# Fitting a nanobody to a DUF1823 protein

An arginine projects from a helix of our target, a DUF1823 domain-containing protein, offering a positive charge and several hydrogen-bond donors. Further arginines and lysines share the site with uncharged helix and loop residues.

Target sequence: MLPALTKETIWDILNKKIDDRTCNQLIWHYLGYKYDEETDTWDNSEVEESWRTEYPQPPDFIANRPPNVKLTRSIPKENKQLLKEDLGFQGYKIGEFSPLETRRATMANWLLNYMKNNDLG

The binder is a nanobody, starting from this sequence: QVQLVETGGGLVQPGGSLRLSCTASGFTDDYYTMNWVRQAPGKGLEWLSGIDSSGSSTYYVDSVKGRFTISRDNAKNTLYLQMNSLQPDDTAVYFCARAVSILPGSVSDLDYWGQGTQVTVSS

In silico complex, binder last:
Amino acid sequence: MLPALTKETIWDILNKKIDDRTCNQLIWHYLGYKYDEETDTWDNSEVEESWRTEYPQPPDFIANRPPNVKLTRSIPKENKQLLKEDLGFQGYKIGEFSPLETRRATMANWLLNYMKNNDLG
Amino acid sequence: QVQLVETGGGLVQPGGSLRLSCTASGFTDDYYTMNWVRQAPGKGLEWLSGIDSSGSSTYYVDSVKGRFTISRDNAKNTLYLQMNSLQPDDTAVYFCARAVSILPGSVSDLDYWGQGTQVTVSS
Repeated sequence: MLPALTKETIWDILNKKIDDRTCNQLIWHYLGYKYDEETDTWDNSEVEESWRTEYPQPPDFIANRPPNVKLTRSIPKENKQLLKEDLGFQGYKIGEFSPLETRRATMANWLLNYMKNNDLG
Repeated sequence: QVQLVETGGGLVQPGGSLRLSCTASGFTDDYYTMNWVRQAPGKGLEWLSGIDSSGSSTYYVDSVKGRFTISRDNAKNTLYLQMNSLQPDDTAVYFCARAVSILPGSVSDLDYWGQGTQVTVSS
């Protein structure tokens, strides 16, 4: 099952204690994608139109840069620094820079923005 | 259209310093990281340093930490790299590049590139 959306979970994403699939499933869940096991399909009826139109199926935000860019752009400007401001995350250590880490950081910040906008915590 | 233009490269003796500039124009995004990447002769691309959109968070690869300083002046749309204590193995073409991302640090995420400026460190 999906981990609870808490600051501990956000740290687990950043520290690679949660695998890529679970990271994606968290974003999909809070975007509104719902998996229907009986039909093996994704219901996107609760997903915002701009996401639903471009991504009728939930995208892999780690493997594919374009959906990760859309995530970055969807975070309000004042909330793009929540990893630093709310968690004190100083960035990855030297030698840890890769597409996986930067895309995970975007996903983590998006989830923090979601938590802030919905009083979760 | 988005353009990035690097200047400030040249020939310098070992131990010397150079300051690279990168002037940006035509951007439509309101948040982007800026990055410096180099390519030594016969080698692949090496990410060196990045800076967030505000200029407040800076990042460096170990090999340049303490010697290179990244900064940006958002009023002038200009990115800088101050390079001190240059050595022959710093010889490369230096590129500035932009990414729409929360953190800088990955060559594969860079979506706009300058043409590069040559830095040669030689006696």

Numbering runs sequentially along each chain, without an antibody scheme, and CDR1 to CDR3 are the nanobody's binding loops. All structures and shifts in binding come from computation, and none is measured.

## Round 1: Tyr31 to Phe, Asp109 to Asn

Problem: Binder Tyr31 in CDR1 touches target Lys80 and hydrogen-bonds to Gln81. Asp109 in CDR3 forms salt bridges with target Arg65 and Arg103 and hydrogen-bonds to Thr102. How does changing both affect binding?

Solution: Predicted binding suffers, so the starting design remains the current lead. Phe31 loses the Gln81 hydrogen bond. Asn109 still hydrogen-bonds to both arginines but gives up the salt bridges and the Thr102 bond. The lost charge is a plausible cause.

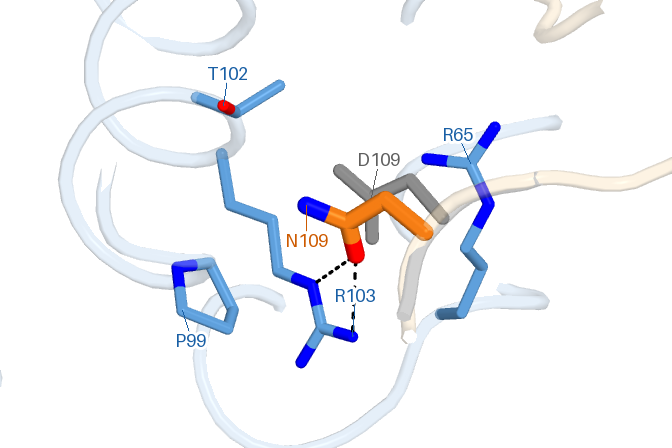
Asp109 to Asn (old side chain gray, new orange), with target Arg65, Pro99, Thr102 and Arg103 in blue. In every panel, a dashed line is a polar contact in that particular model; the description keeps to bonds found in a majority of the models.

## Round 2: Asp109 to Gly

Problem: Glycine removes the binder side chain that bridges target Arg65 and Arg103. Can you order it without fear of losing binding?

Solution: No, predicted binding drops sharply, and no reliable complex emerges. Missing charge and a looser backbone may both contribute.

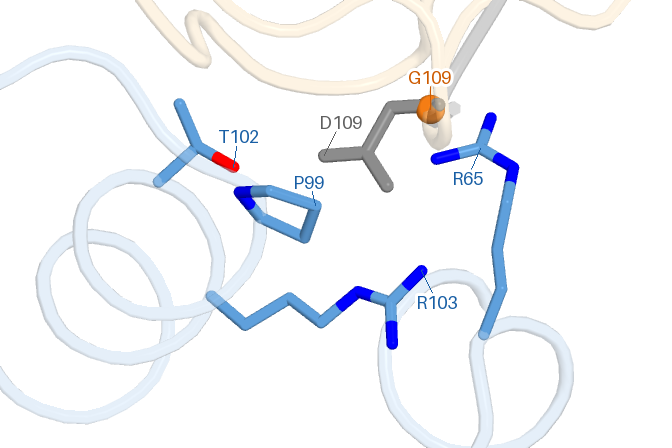
Asp109 to Gly, overlaid on the earlier pose beside target Arg65 and Arg103.

## Round 3: Val100 to Ala, Asp109 to Glu

Problem: In CDR3, Val100 rests against target Val69, Thr72 and Arg73, while Asp109 pairs with target Arg65 and Arg103. Does shortening the first and lengthening the second strengthen binding?

Solution: No, modelled binding is much weaker, with no dependable pose. Alanine may leave a gap, or glutamate may overshoot its partners despite keeping the charge.

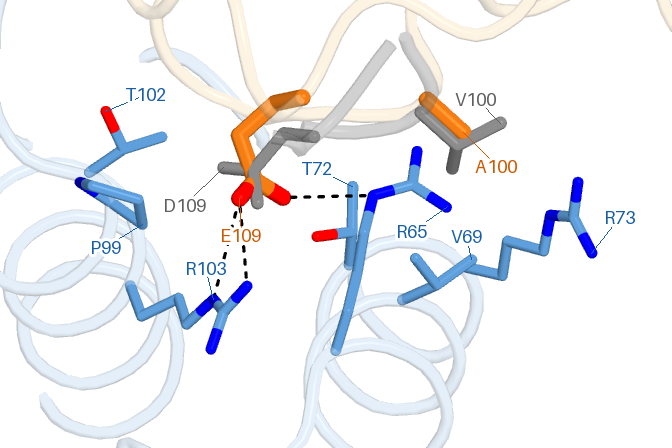
Val100 to Ala and Asp109 to Glu, with target Arg65, Val69, Arg73 and Arg103.

## Round 4: Tyr59 to Trp, Ser101 to Leu

Problem: Tyr59 in CDR2 grazes target Gln90 and Gly91, and Ser101 in CDR3 just reaches target Thr72. What does enlarging both do?

Solution: Predicted binding suffers badly, and the nanobody cannot be placed with confidence. Light contact need not mean spare room, though either change could be responsible.

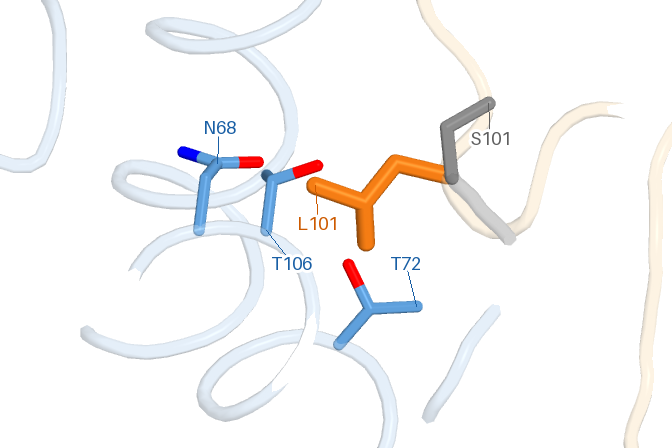
Ser101 to Leu, overlaid on the earlier pose near target Asn68, Thr72 and Thr106.

## Round 5: Val100 to Ala, Gly105 to Ser

Problem: Binder Val100 lies against target Val69, Thr72 and Arg73, and Gly105 in CDR3 skims target Phe97 and Thr102. Is this pair safe to order?

Solution: No, binding is expected to fall steeply, and the pose is uncertain. Alanine again comes under suspicion, but serine could also disturb a turn that needs glycine.

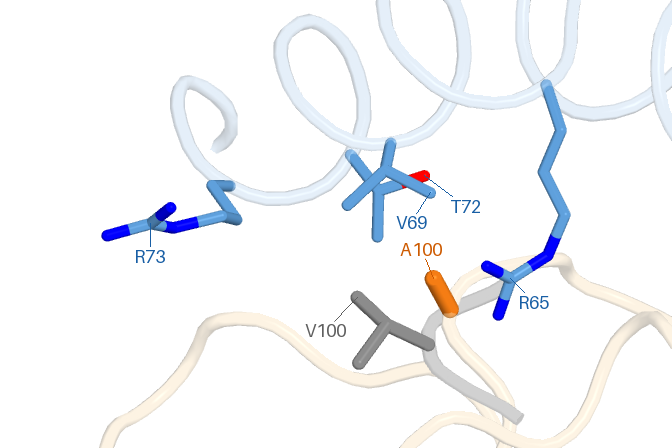
Val100 to Ala, with target Arg65, Val69, Thr72 and Arg73.

## Round 6: Tyr31 to Phe

Problem: Binder Tyr31 touches target Lys80 and hydrogen-bonds to Gln81. Does removing only its hydroxyl strengthen binding?

Solution: No, predicted binding stays about the same, and the change is not kept. Phe31 retains the Lys80 contact. Elsewhere, binder Asp30 gains a salt bridge to target Lys77, while binder Ser57 loses its bond to target Lys84. The hydroxyl seems dispensable, which points to Asn109 as the liability in round 1.

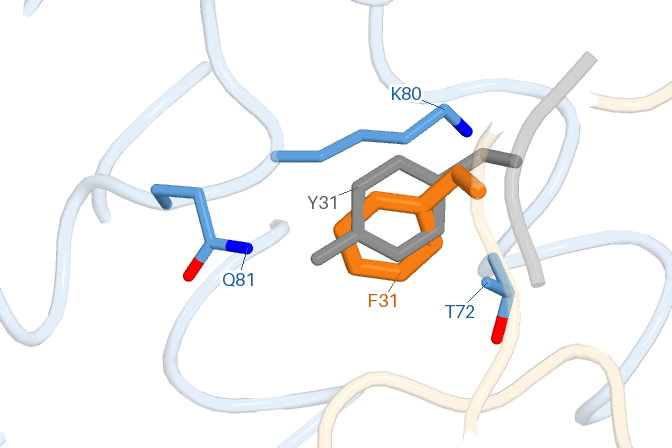
Tyr31 to Phe, with target Thr72, Lys80 and Gln81.

## Round 7: Asp30 to Arg, Tyr59 to Trp

Problem: Asp30 in CDR1 sits at the fringe of target Lys77 and Lys80, and binder Tyr59 brushes target Gln90 and Gly91. How does binding respond to these changes?

Solution: It deteriorates greatly in the prediction, leaving no trustworthy pose. Arginine may repel the lysines, or tryptophan, shared with round 4, may be too bulky.

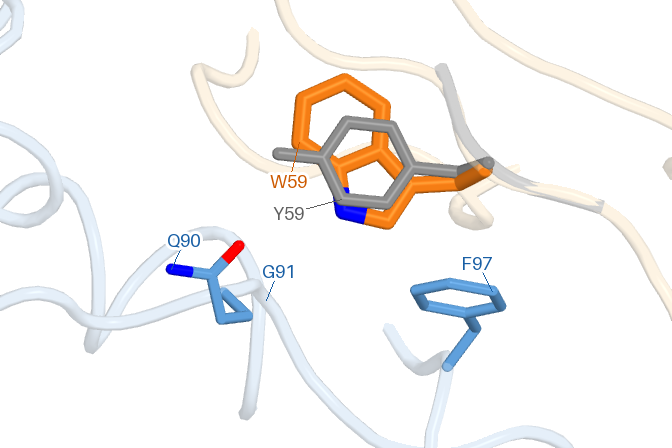
Tyr59 to Trp, overlaid on the earlier pose near target Gln90, Gly91 and Phe97.

## Round 8: Ser106 to Leu

Problem: Ser106 in CDR3 nestles against target Pro99. Can you order leucine here and keep binding?

Solution: No, computed binding drops heavily, with no convincing placement. Leucine suits proline chemically, so lack of space is the likelier explanation.

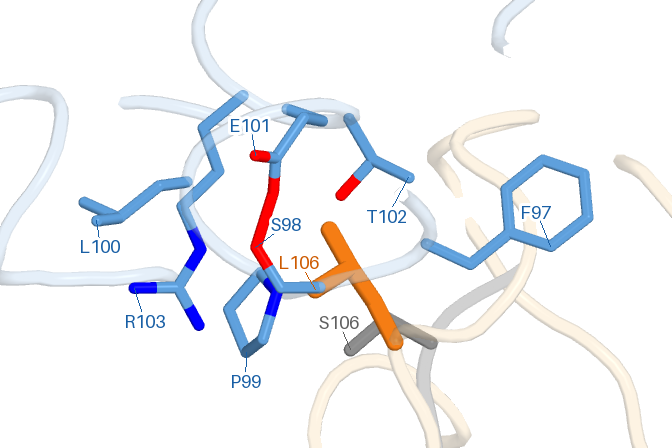
Ser106 to Leu, overlaid on the earlier pose beside target Phe97 through Arg103.

## Round 9: Val100 to Asp

Problem: Binder Val100 makes nonpolar contact with target Val69, Thr72 and Arg73. Does a charged aspartate strengthen binding?

Solution: Yes, predicted binding strengthens, and this becomes the current lead. Asp100 still touches Val69, forms a salt bridge with Arg73, and makes backbone-mediated hydrogen bonds with target Arg65 and Thr72. An acid probably suits this arginine-flanked spot.

Elsewhere, framework Trp47 meets target Gly95 and Glu96. Binder Ser53 replaces Tyr31 in bonding to target Gln81, and binder Asp29 loses its bridge to Arg73.

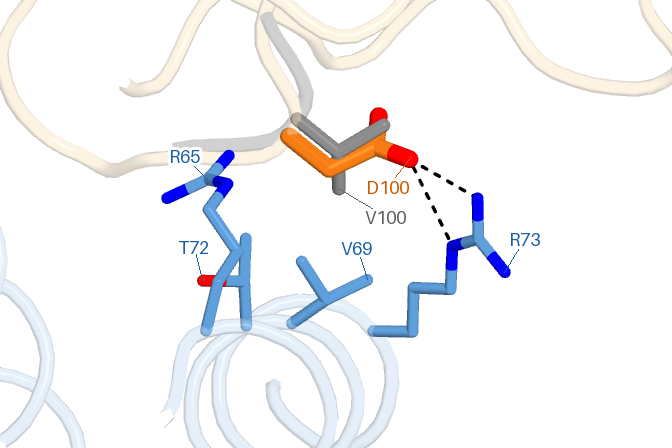
Val100 to Asp, with target Arg65, Val69, Thr72 and Arg73.

## Round 10: Ser57 to Gly, Ile102 to Val

Problem: Ser57 in CDR2 hydrogen-bonds to target Lys84. Ile102 in CDR3 leans on target Lys80, Thr106 and Asn109. What is the effect of trimming both?

Solution: Modelled binding improves, and both changes join Asp100 in the current lead. Val102 lets go of Lys80 but keeps the other contacts, including a backbone hydrogen bond with Thr106. Gly57 hardly reaches Lys84, which now forms a salt bridge with binder Asp52. That exchange may help, but this round cannot divide the credit.

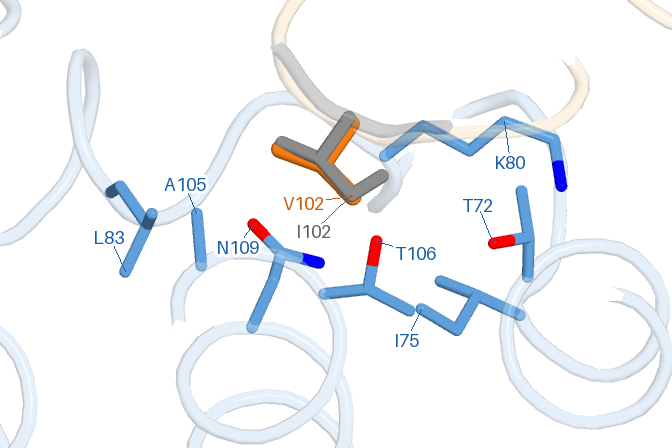
Ile102 to Val, with target Lys80, Thr106 and Asn109.

## Round 11: Asp52 to Tyr, Ser106 to Ile

Problem: Asp52 in CDR2 touches target Gln81 and pairs with Lys84, while binder Ser106 meets target Pro99. Can you safely order these larger residues?

Solution: No, binding is predicted to plunge, and no reliable pose results. Tyrosine cannot keep the salt bridge, and isoleucine may crowd Pro99, as suspected for leucine.

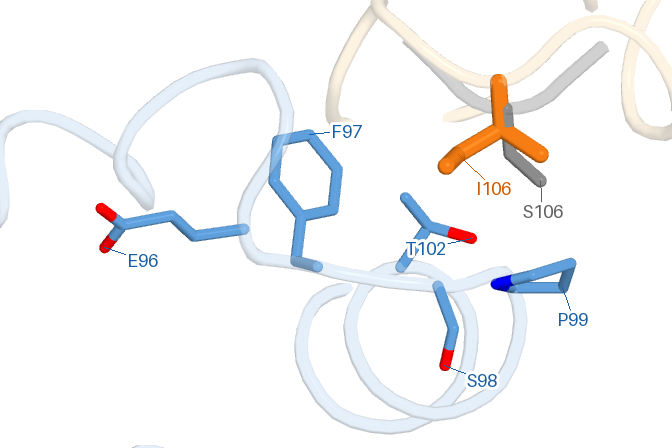
Ser106 to Ile, with target Glu96, Phe97, Pro99 and Thr102.

## Round 12: Gly57 to Ser

Problem: Binder Gly57 has only glancing contact with target Lys84. Does restoring serine strengthen binding?

Solution: No, predicted binding weakens, so glycine stays. Serine regains its hydrogen bond to Lys84, but a backbone hydrogen bond between binder Val107 and target Glu96 disappears. The local contacts do not explain the result; glycine may let the whole nanobody settle better.

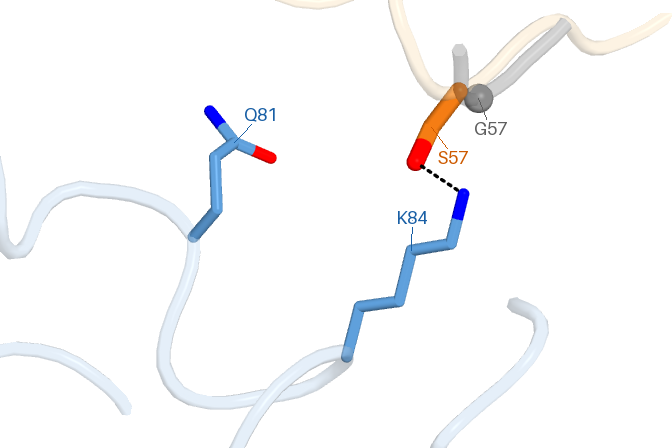
Gly57 to Ser, with target Gln81 and Lys84.

## Round 13: Asp111 to Arg

Problem: Asp111 in CDR3 forms a salt bridge with target Arg65. What does reversing its charge do?

Solution: Computed binding suffers severely. Arg111 puts positive charge beside Arg65, which also loses its backbone-mediated bonds with binder Asp100 and Asp109. Repulsion probably unsettles the whole cluster.

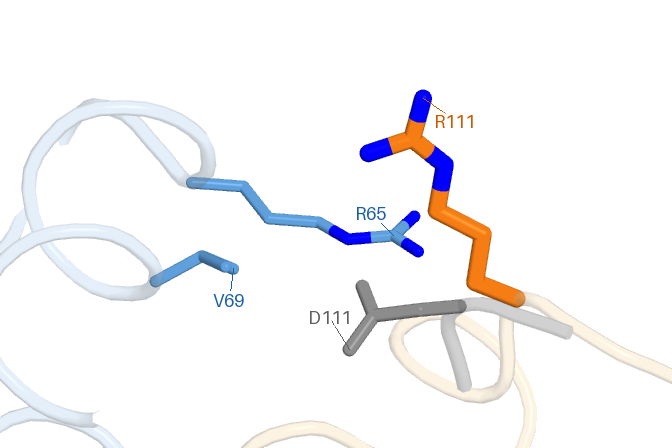
Asp111 to Arg, with target Arg65 and Val69.

## Round 14: Val102 to Tyr

Problem: Binder Val102 sits against target Thr106 and Asn109. Can you order tyrosine without sacrificing binding?

Solution: No, expected binding falls a long way. Tyr102 adds contacts with target Gln81, Leu83, Lys84, Phe89 and Ala105, yet binder Trp47 leaves target Gly95 and Glu96, and binder Asp52 leaves Gln81. The ring may gain its contacts by levering other parts away.

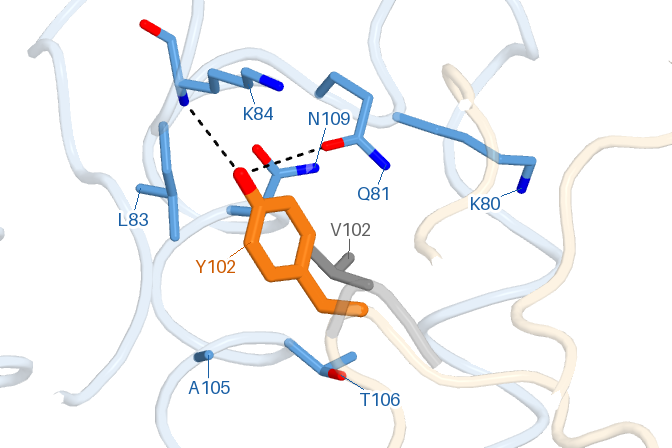
Val102 to Tyr, with target Gln81, Leu83, Lys84, Thr106 and Asn109.

## Round 15: Asp52 to Asn, Ser54 to Tyr

Problem: In CDR2, Asp52 pairs with target Lys84, and Ser54 lightly brushes target Gln81 and Lys84. Do these changes strengthen binding?

Solution: No, modelled binding is far weaker. Asn52 hydrogen-bonds to Gln81, and Tyr54 to the backbone of target Lys77. However, the salt bridge goes, along with binder Trp47's contacts and Ser53's bond to Gln81. These losses probably outweigh the gains, though neither change is tested alone.

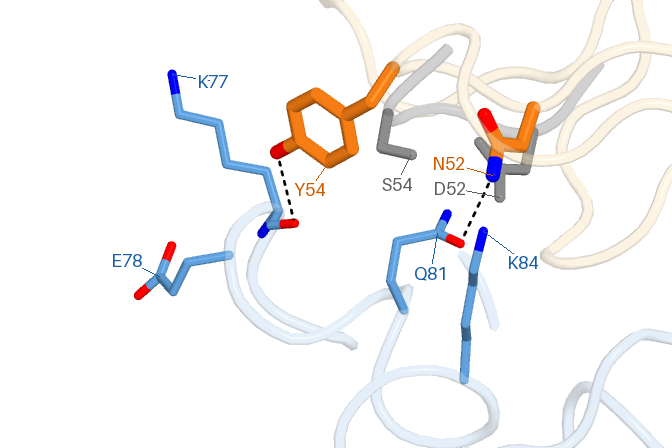
Asp52 to Asn and Ser54 to Tyr, with target Lys77, Gln81 and Lys84.

## Round 16: Asp100 to Ile

Problem: Binder Asp100 pairs with target Arg73, bonds with Arg65 and Thr72, and touches Val69. How does isoleucine affect binding?

Solution: Predicted binding suffers greatly. Ile100 rests on Val69, Thr72 and Arg73 like the original valine. Binder Asp29 recovers its bridge to Arg73, while the Trp47 and Ser53 contacts from round 9 vanish. This reversal suggests that nonpolar contact cannot replace the acid.

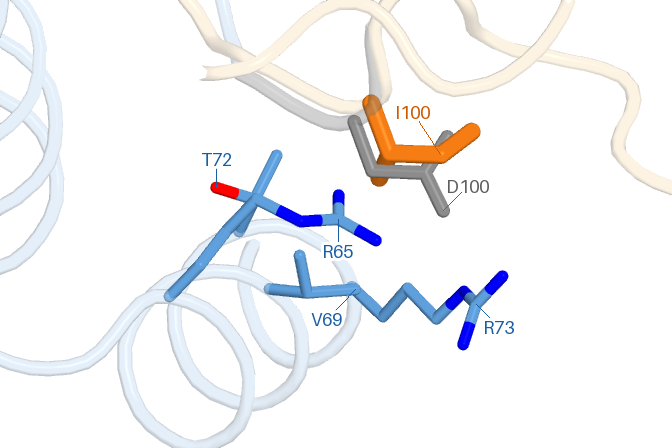
Asp100 to Ile, with target Arg65, Val69, Thr72 and Arg73.

## What this target wants from a binder

The best design comes from round 10 and carries Ser57 to Gly, Val100 to Asp and Ile102 to Val. It is predicted to bind far better than the start, with a confidently modelled interface.

Final sequence: QVQLVETGGGLVQPGGSLRLSCTASGFTDDYYTMNWVRQAPGKGLEWLSGIDSSGSGTYYVDSVKGRFTISRDNAKNTLYLQMNSLQPDDTAVYFCARADSVLPGSVSDLDYWGQGTQVTVSS

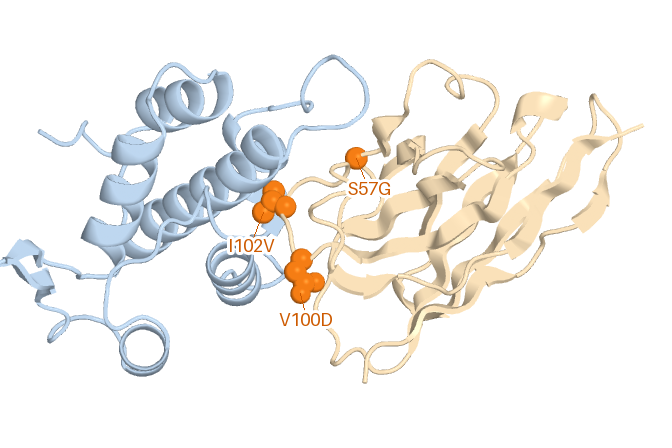
The final complex, with the target pale blue, the binder pale orange and side chains that differ from the start as orange spheres.

The predictions favor acids facing the target's basic residues: binder Asp100 at Arg73, Asp109 between Arg65 and Arg103, and Asp111 at Arg65. Binder Asp52 at target Lys84 probably belongs with them, although it is only changed in pairs.

They also favor compact residues on the binder: glycine at 57, valine over tyrosine at 102, and serine at 106. Binder Leu103, never varied, supplies nonpolar contact with target Tyr92, Phe97 and Ala105, and Trp47's contact with target Gly95 and Glu96 accompanies the better designs.

Avoid neutralizing or reversing the interface acids, or adding bulk at 102 and 106. In these models, an extra local contact is a poor bargain when it costs contacts elsewhere.